Target, a DUF2190 family protein from Kocuria rhizophila: MAYQSNPVFEYFNDSDRLTCLAGEDLVGKTFVKLAPSTNPQVPAVVPCAAGDRPFGVAQCDKKKGEKVTVYRRGVVSVTASAALTAGKIATAGANGKAAASTDNTGYGFVLADTANGDDAAVALAL

Starting antibody Fv: VH: EVQLQESGPSLVKPSQTLSLTCSVTGDLVDSKRSSWIRKFPGNKLEYMGYISKSGNIGYHPSLKSRISITRDTSKNQYYLQLNSVTTEDTATYYCARDEGLYWGQGTSVTVSS VL: DIVLTQSPATLSVTPGDSVSLSCRASQSIAELLHWYQQKSHESPRLLIKYATKLLSGIPSRFSGSGSGTDFTLSINSVETEDFGMYFCQQSFNEHETFGGGTKLEIK

Predicted starting complex, target first:
């Protein structure tokens, strides 16, 4: 019965995920990127900055040094940092939140209208 | 019918804390993003911040050190707290919801000695 | 911060004229630009979402266009109830901002 702070919601049962090491404190429902690791059996991840290429989405809040589940595929919740309409392409924004693409490139489709600051349903396309 | 009503003091002294309440009827306070916006003398609008449906918070960077937005689902209200006010915080304060679809009537707050 | 620059600051017209109000963003905000009207002693009223989407109950003489950095609110055949302030607002990032406003007034 471990409490999970800020957990991802899975909208369908087709998600893929990996266990990673948190290289820094992580916020659930945000994009993370690969970080340098000396353990090739457990990849390390850190928060994305705006414009970074994400490796996946952190499943819940984690502290540096903890193991974290990272979503690589599926439709998962990602905190929006923009107003997003259904069909928009999401990219990594500040603090790994889902931002609106300006050039039709990005890392997932937003499936439903989402107010700025709400959680978006993002069909990951990493 | 969704209605929003601001309430709180109309006069606050410099260095004090401004506290305002938005009372929501016709909708649940946590069913939509809830925001505070203010209008300065001279007709300039500032988006102060929001609390999202799930409780995520976003604040204007210039206010980040002194602003707090919270809500109480049992009273169906959400709140603005602005610390250490100066005369530059004199404005009409609005609560707004549903991405600007619903607004309160606004409450005028003067910060003066 | 994303700066929205509205021009002109004041626009004086006769009822029946058609007008365009400009909003220019300091960076691309895609279509994430919204238009509000505010008359004296009233709260703001949302007219248009996502640059072009007219809200239900707003007269069809209002329309919006643009994407990226340049946006326009058009009013075809201005009516007396249309005079007041017009603001653009962006929702492209967490730090939503308003433009400085355009006052539409009777000539």
């Amino acid at each position: 019965m471990a409490y999970q702070s800020n957990p991802v919601f899975e909208y369908f049962n087709d998600s893929d995920r990996l266990t990673c090491l948190a290289g820094e404190d992580l916020v659930g429902k945000t994009f993370v990127k690969l970080a340098p690791s000396t353990n090739p059996q457990v990849p390390a991840v850190v928060p994305c900055a705006a414009g970074d290429r994400p490796f996946g989405v952190a499943q819940c809040d984690k502290k540096k040094g903890e193991k974290v589940t990272v979503y690589r595929r599926g439709v998962v919740s990602v905190t929006a940092s923009a107003a997003l309409t259904a069909g928009k392409i999401a990219t990594a924004g500040a603090n790994g939140k889902a931002a609106a693409s300006t050039d039709n490139t990005g890392y997932g489709f937003v499936l439903a209208d989402t107010a700025n600051g709400d959680d978006a349903a993002v069909a990951l396309a990493l | 019918e969704v209605q929003l009503q601001e309430s709180g003091p109309s006069l606050v002294k410099p260095s004090q804390t401004l506290s305002l309440t938005c009372s929501v009827t016709g909708d649940l306070v946590d069913s939509k993003r809830s925001s505070w916006i203010r209008k300065f003398p001279g007709n300039k609008l500032e988006y102060m911040g929001y609390i999202s449906k799930s409780g995520n918070i976003g604040y204007h960077p210039s206010l980040k050190s002194r602003i707090s937005i919270t809500r109480d689902t049992s009273k169906n209200q959400y709140y603005l707290q602005l610390n250490s006010v100066t005369t530059e915080d004199t404005a009409t304060y609005y609560c707004a919801r549903d991405e600007g679809l619903y607004w309160g009537q606004g409450t005028s707050v003067t910060v003066s000695s | 911060d994303i700066v929205l620059t509205q021009s002109p600051a004041t626009l004086s017209v006769t009822p029946g004229d058609s007008v365009s109000l400009s909003c220019r963003a300091s960076q691309s905000i895609a279509e994430l630009l919204h238009w509000y009207q505010q008359k004296s002693h009233e709260s703001p009223r949302l007219l248009i979402k996502y640059a072009t989407k007219l809200l239900s109950g707003i007269p069809s003489r209002f329309s919006g266009s643009g994407s990226g950095t340049d946006f326009t609110l058009s009013i075809n055949s201005v009516e007396t109830e249309d005079f007041g302030m017009y603001f653009c607002q962006q929702s492209f990032n967490e730090h939503e901002t308003f433009g400085g406003g355009t006052k539409l007034e009777i000539k």

The site spans strands and loops of the target. VH mainly meets the stretch from Ala115 to Asp119, while VL reaches Ser81 to Lys88, Lys97 to Thr102, and Asn116. Residues labelled VH or VL belong to the antibody and are numbered sequentially along each chain. All structures and outcomes here come from computer prediction, not from experiment. Each mutant is made from, and compared with, the best design so far, called the incumbent.

## Mutant 1

What does VL Phe92Trp do in CDR-L3? It is predicted to weaken binding greatly. Phenylalanine rests against target Ala100 and Thr102, whereas the tryptophan mutant has no reliable modelled placement. The larger ring may fit this surface poorly.

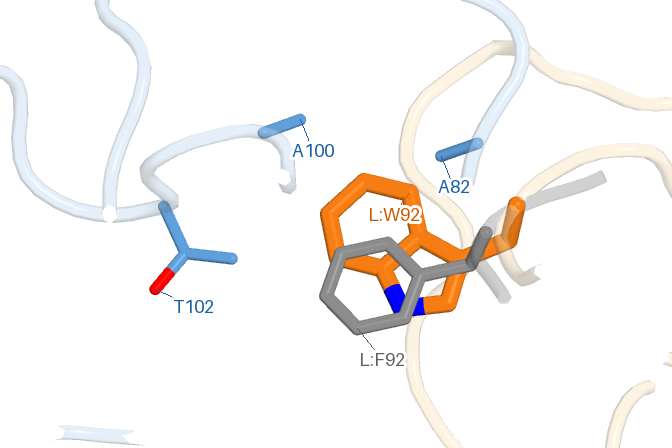
VL Phe92Trp beside target Ala82, Ala100 and Thr102, with the old side chain gray, the new one orange and target residues blue. Throughout, dashed lines are the polar contacts of just the one model drawn; the text goes by what most predictions agree on, which may be fewer bonds.

## Mutant 2

How does VH Glu99Gln, in CDR-H3, fare? Predicted binding is improved, and this mutant becomes the incumbent. Both side chains lie against target Ala115, so the contacts do not explain the gain. Plausibly, a neutral amide is easier than a charged carboxylate to shield from water beside a nonpolar methyl group.

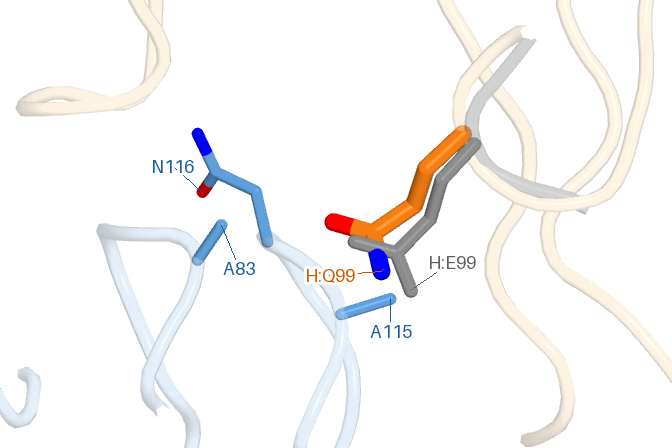
VH Glu99Gln with target Ala83, Ala115 and Asn116.

## Mutant 3

What follows from VH Ser52Asp in CDR-H2? The mutant ranks far lower. Serine hydrogen-bonds to the backbone of target Gly117 and nestles against Gly117 and Asp118. With aspartate, the complex cannot be modelled with confidence. The added bulk may crowd this close approach, and the negative charge may repel target Asp118.

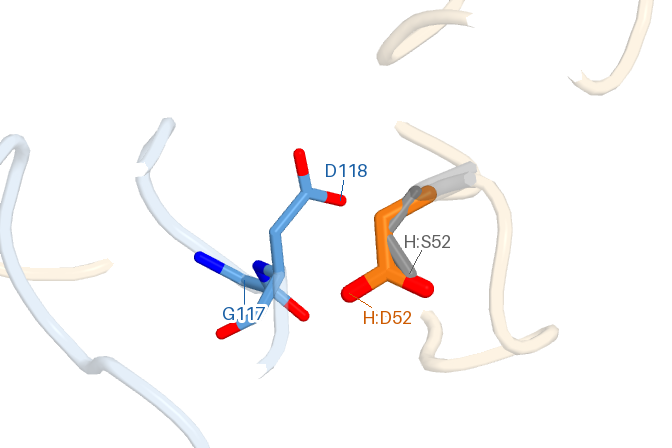
VH Ser52Asp laid onto the earlier design's pose, with target Gly117 and Asp118.

## Mutant 4

What happens when VL Tyr50Met and VL Asn93Arg come together? The pair is predicted to impair binding severely. In the incumbent, the CDR-L2 tyrosine covers target Ala83 and Thr85, and the backbone of the CDR-L3 asparagine hydrogen-bonds to target Asn116. No dependable pose emerges for the mutant. Losing the ring or adding a long, charged side chain could each be responsible.

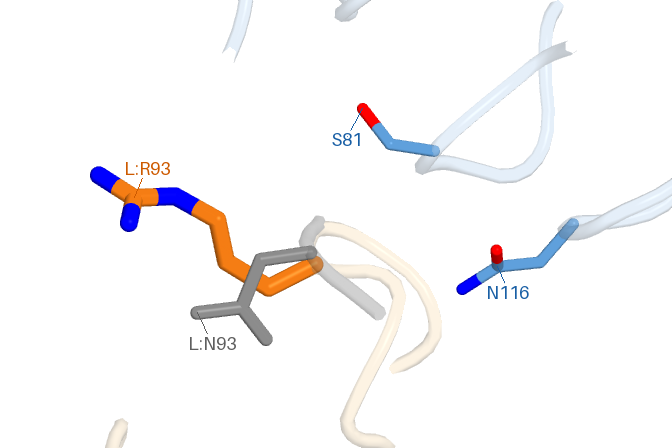
VL Asn93Arg with target Ser81 and Asn116.

## Mutant 5

How does VH Asn56Trp affect the design? It is predicted to bind much more weakly. This CDR-H2 asparagine hydrogen-bonds to the backbone of target Gly117, and the mutant's position on the target is uncertain. A bulky indole probably cannot reproduce the small amide's close polar contact.

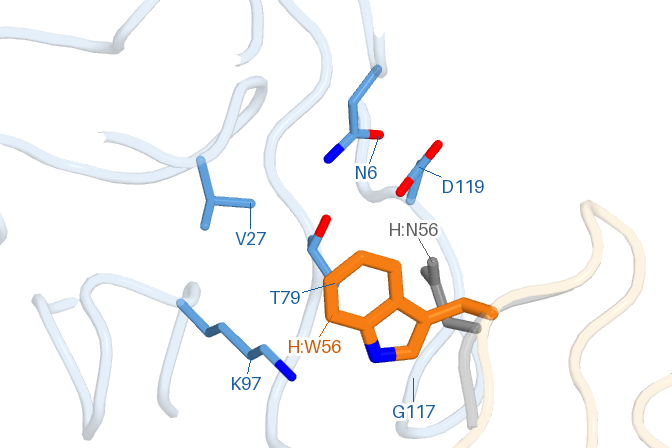
VH Asn56Trp laid onto the earlier design's pose, with target residues including Thr79, Lys97, Gly117 and Asp119.

## Mutant 6

What is the effect of VL Lys53Gln in CDR-L2? Predicted binding is essentially unchanged, and the incumbent stays. Lysine only grazes target Thr85, and glutamine makes no lasting contact. The positive charge at this edge of the interface appears to contribute little.

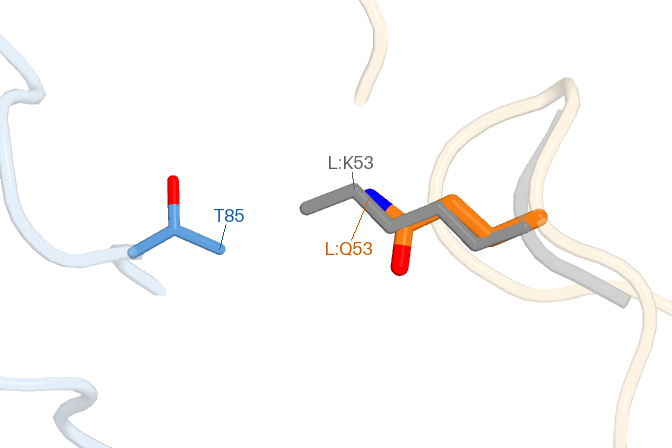
VL Lys53Gln with target Thr85.

## Mutant 7

How does VH Ser52Phe compare with the incumbent? It ranks far lower. The ring lies against target Ala115 and Asp118, but serine's hydrogen bond to the Gly117 backbone is gone. VH Arg33 also stops packing against target Ala115 and Asn116, and VH Lys53 loses its backbone hydrogen bond to Asp118. Together with the aspartate result, this suggests that position 52 needs a small, neutral hydrogen-bonding group.

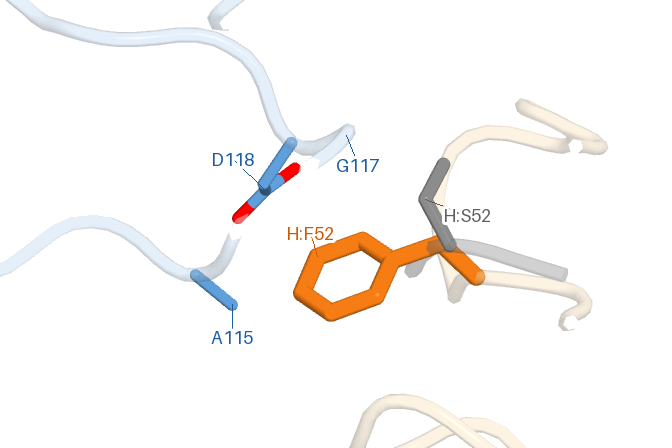
VH Ser52Phe with target Ala115, Gly117 and Asp118.

## Mutant 8

What comes of combining VH Arg33His with VH Gly58Phe? The combination is predicted to strengthen binding and becomes the incumbent. In CDR-H1, histidine keeps arginine's contact with target Ala115 and its hydrogen bond to the Asn116 backbone, although both this position and VL Glu96 stop packing against Asn116. Position 58, in CDR-H2, has no steady target contact before or after.

New hydrogen bonds join VH Tyr50 to the target Gly117 backbone and VH Ser52 to target Asp118. The compact histidine or the added phenyl ring may help CDR-H2 settle, but neither mutation can be credited alone.

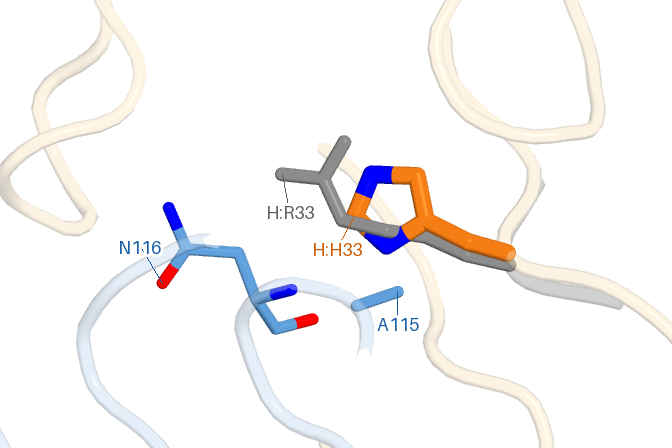
VH Arg33His with target Ala115 and Asn116.

## Mutant 9

Where do VL Ala30Tyr and VL Phe92Val leave the design? Predicted binding is sharply reduced. The CDR-L1 alanine touches target Thr102, and the phenylalanine covers Ala100 and Thr102. The mutant yields no trustworthy pose. Tyrosine may crowd this patch or valine may leave it underfilled, and the pair cannot separate these explanations.

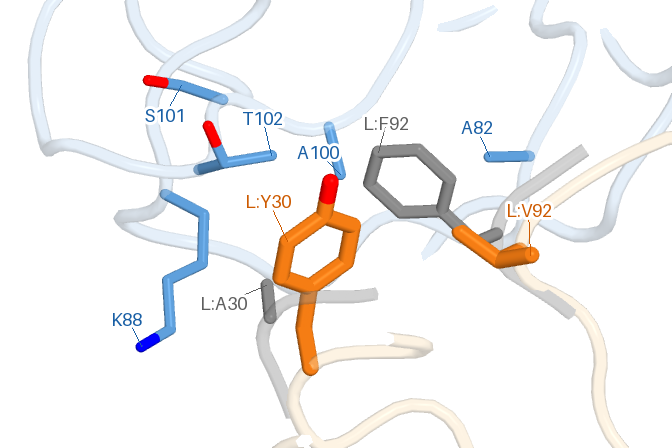
VL Ala30Tyr and VL Phe92Val with target Ala82, Lys88, Ala100, Ser101 and Thr102.

## Mutant 10

What does VL Tyr50Pro do? It is predicted to weaken binding greatly. Tyrosine's packing against target Ala83 and Thr85 disappears, and proline makes no consistent contact in its place. The broad ring probably matters, as the earlier methionine pair also hints, though proline may additionally distort CDR-L2.

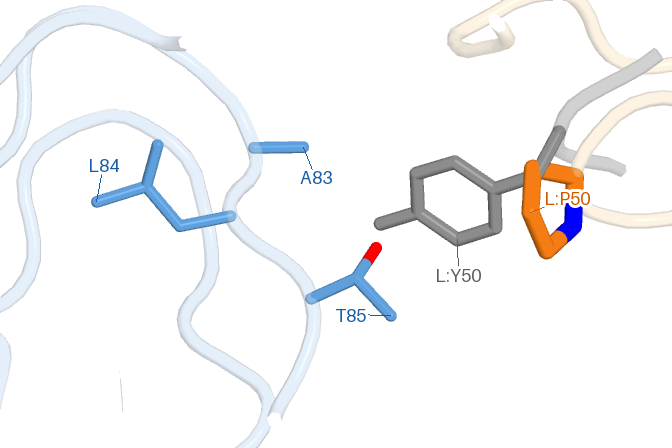
VL Tyr50Pro with target Ala83, Leu84 and Thr85.

## Mutant 11

How do VH Tyr50Gln and VH Asn56Tyr fare together in CDR-H2? They rank far lower. Both original residues hydrogen-bond to the target Gly117 backbone, and Tyr50 also lies against Asn116 and Gly117. Glutamine instead bonds to the Asn116 backbone, while the new tyrosine leans on target Lys97.

VH His33 and VH Ser52 lose their hydrogen bonds to target Asn116 and Asp118, respectively, and VL Tyr50 leaves target Thr85. The new contacts seem a poor exchange for the old network, although each mutation's share is unknown.

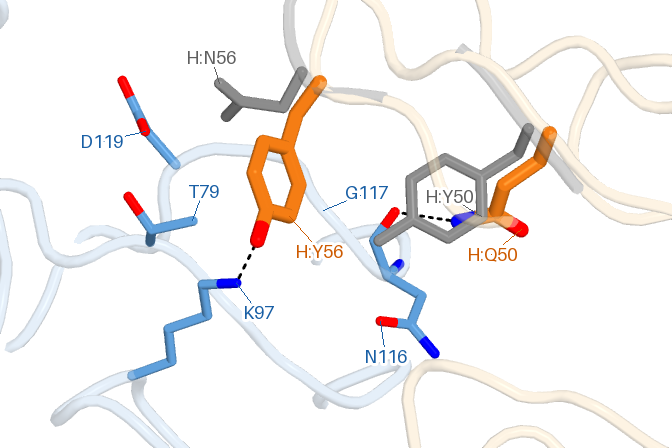
VH Tyr50Gln and VH Asn56Tyr with target Thr79, Lys97, Asn116, Gly117 and Asp119.

## Mutant 12

What results from VH Ser54Gly in CDR-H2? The mutant ranks about level with the incumbent, which stays. Serine merely brushes target Gly117, Asp118 and Asp119, and glycine brushes only Asp118. VH Ser52 loses its hydrogen bond to Asp118, suggesting that neither this bond nor the side chain at 54 is essential.

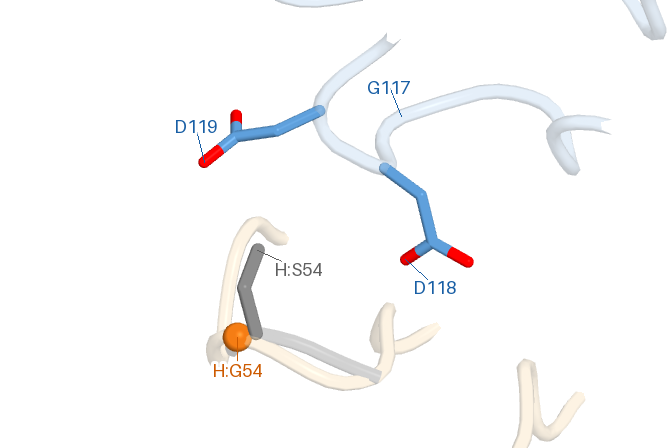
VH Ser54Gly with target Gly117, Asp118 and Asp119.

## Mutant 13

How does VL His95Asn, in CDR-L3, affect the design? It is predicted to bind more tightly and takes over as the incumbent. Neither residue holds a contact with the target. Elsewhere, VL Glu94 gains packing against target Asn116 and VH Asn56 against Gly117, while VH Ser52 loses packing against Asp118. The benefit is presumably indirect, perhaps through a change in how the loop sits.

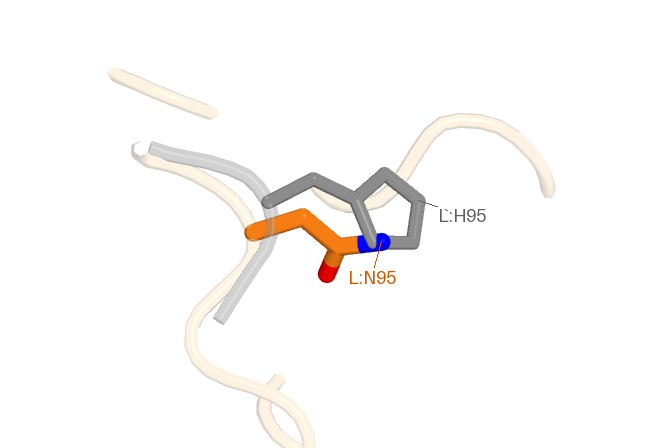
VL His95Asn, with no target residue close enough to be drawn.

## Mutant 14

What about VL Glu96Gln, also in CDR-L3? Predicted binding is reduced. Glutamate hydrogen-bonds to target Asn116, whereas glutamine only rests against it. VL Ser91 trades packing on target Ala83 for a backbone hydrogen bond to Asn116. VL Glu94 leaves Asn116, gaining a backbone bond to target Ser81 and packing on Lys97.

These gains apparently do not compensate. A carboxylate is a strong acceptor for an asparagine's amide, which may explain why the same substitution has opposite effects here and at VH 99.

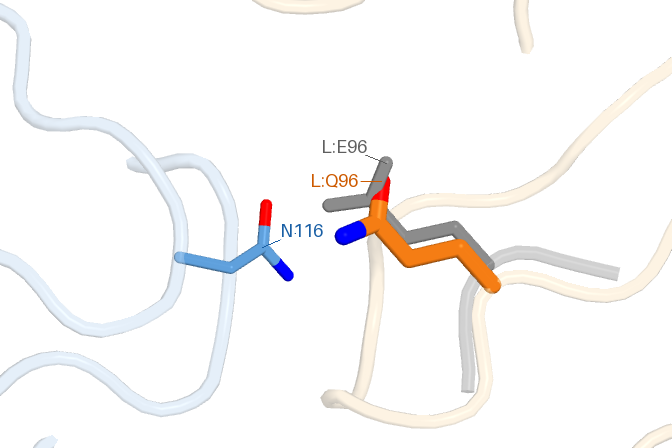
VL Glu96Gln with target Asn116.

## Mutant 15

What happens with VL Ser28Ala and VL Phe92Leu? Together they are predicted to impair binding severely. The CDR-L1 serine lies against target Thr102, which alanine scarcely reaches. Leucine only skims target Ser81, Ala82, Ala100 and Thr102, without phenylalanine's firm packing.

VL Glu31 loses its salt bridge to target Lys88, and VL Tyr50 leaves Ala83 and Thr85, despite new contacts from VL Leu32 to Ala83 and VH Ser52 to Asp118. Losing the ring may unseat VL, but this pair does not isolate that effect.

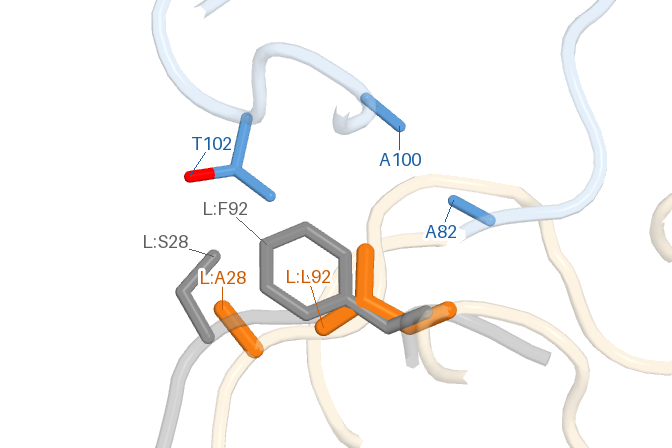
VL Ser28Ala and VL Phe92Leu with target Ala82, Ala100 and Thr102.

## Mutant 16

How does the pairing of VL Glu31Asn and VL Asn93Tyr rank? It falls far below the incumbent. The CDR-L1 glutamate forms a salt bridge with target Lys88, and the backbone at 93 bonds to target Asn116. The mutant cannot be placed reliably. A neutral asparagine cannot preserve the salt bridge, and tyrosine may disturb CDR-L3, so either could contribute.

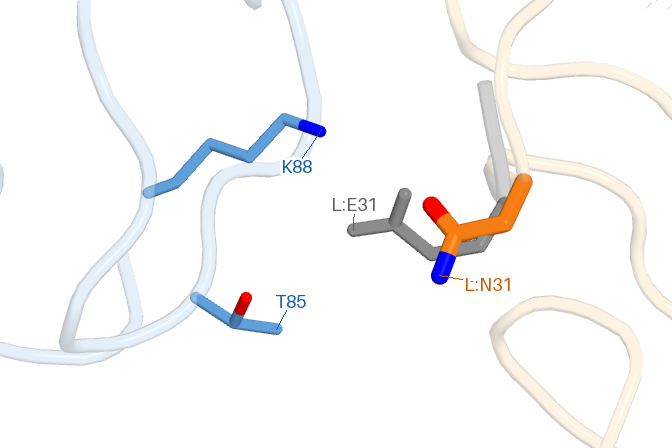
VL Glu31Asn laid onto the earlier design's pose, with target Thr85 and Lys88.

## Mutant 17

What does VL Ser28Pro do? Predicted binding stays about the same, and the incumbent is kept. Proline lies against target Thr102 as serine does. The hydroxyl thus seems dispensable, which points tentatively to VL Phe92Leu as the larger problem in mutant 15.

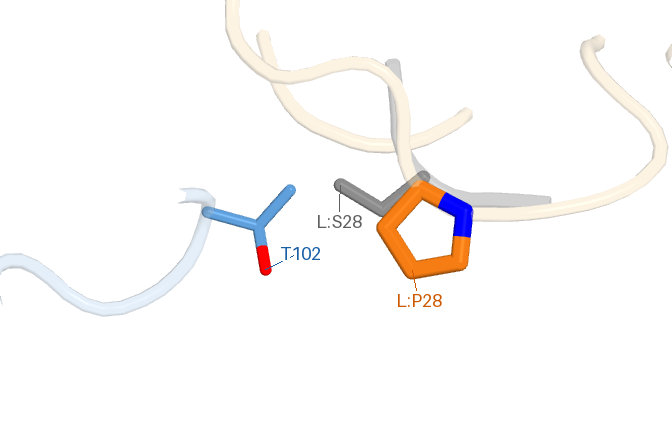
VL Ser28Pro with target Thr102.

## What the target favors

The best design overall is mutant 13, carrying VH Arg33His, VH Gly58Phe, VH Glu99Gln and VL His95Asn. It ranks far higher than the starting design, and its interface is modelled with confidence.

Final sequences: VH: EVQLQESGPSLVKPSQTLSLTCSVTGDLVDSKHSSWIRKFPGNKLEYMGYISKSGNIFYHPSLKSRISITRDTSKNQYYLQLNSVTTEDTATYYCARDQGLYWGQGTSVTVSS VL: DIVLTQSPATLSVTPGDSVSLSCRASQSIAELLHWYQQKSHESPRLLIKYATKLLSGIPSRFSGSGSGTDFTLSINSVETEDFGMYFCQQSFNENETFGGGTKLEIK

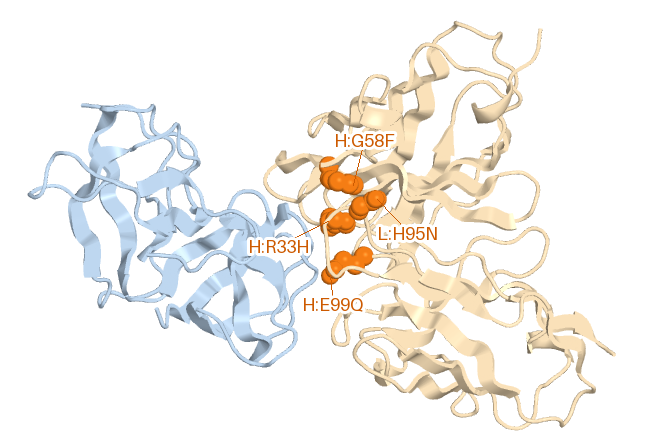
The whole final complex, with the target pale blue, the binder pale orange and side chains that differ from the start as orange spheres.

Along target Ala115 to Asp118, the predictions favor hydrogen bonds to the backbone. These come from small polar side chains at VH Ser52 and Asn56, alongside VH His33 and Tyr50, whose contributions are tested only in pairs. Neutral VH Gln99 is preferred beside target Ala115, and charged VL Glu96 opposite target Asn116.

On the rest of the site, they favor aromatic packing: VL Tyr50 over target Ala83 and Thr85, and VL Phe92 over Ala100 and Thr102. The modelled interface also retains salt bridges from VL Glu31 to target Lys88 and VL Glu94 to target Lys97, though neither is tested alone. Asparagine at VL 95 appears to help without touching the target, while VL 28, VL 53 and VH 54 each tolerate a substitution.

The predictions argue against bulky rings at VH 52 or 56, a negative charge at VH 52, and removing the charge at VL 96. They also disfavor replacing VL Tyr50 or Phe92, even with the larger tryptophan at 92, and both pairs that put a large side chain at VL 93.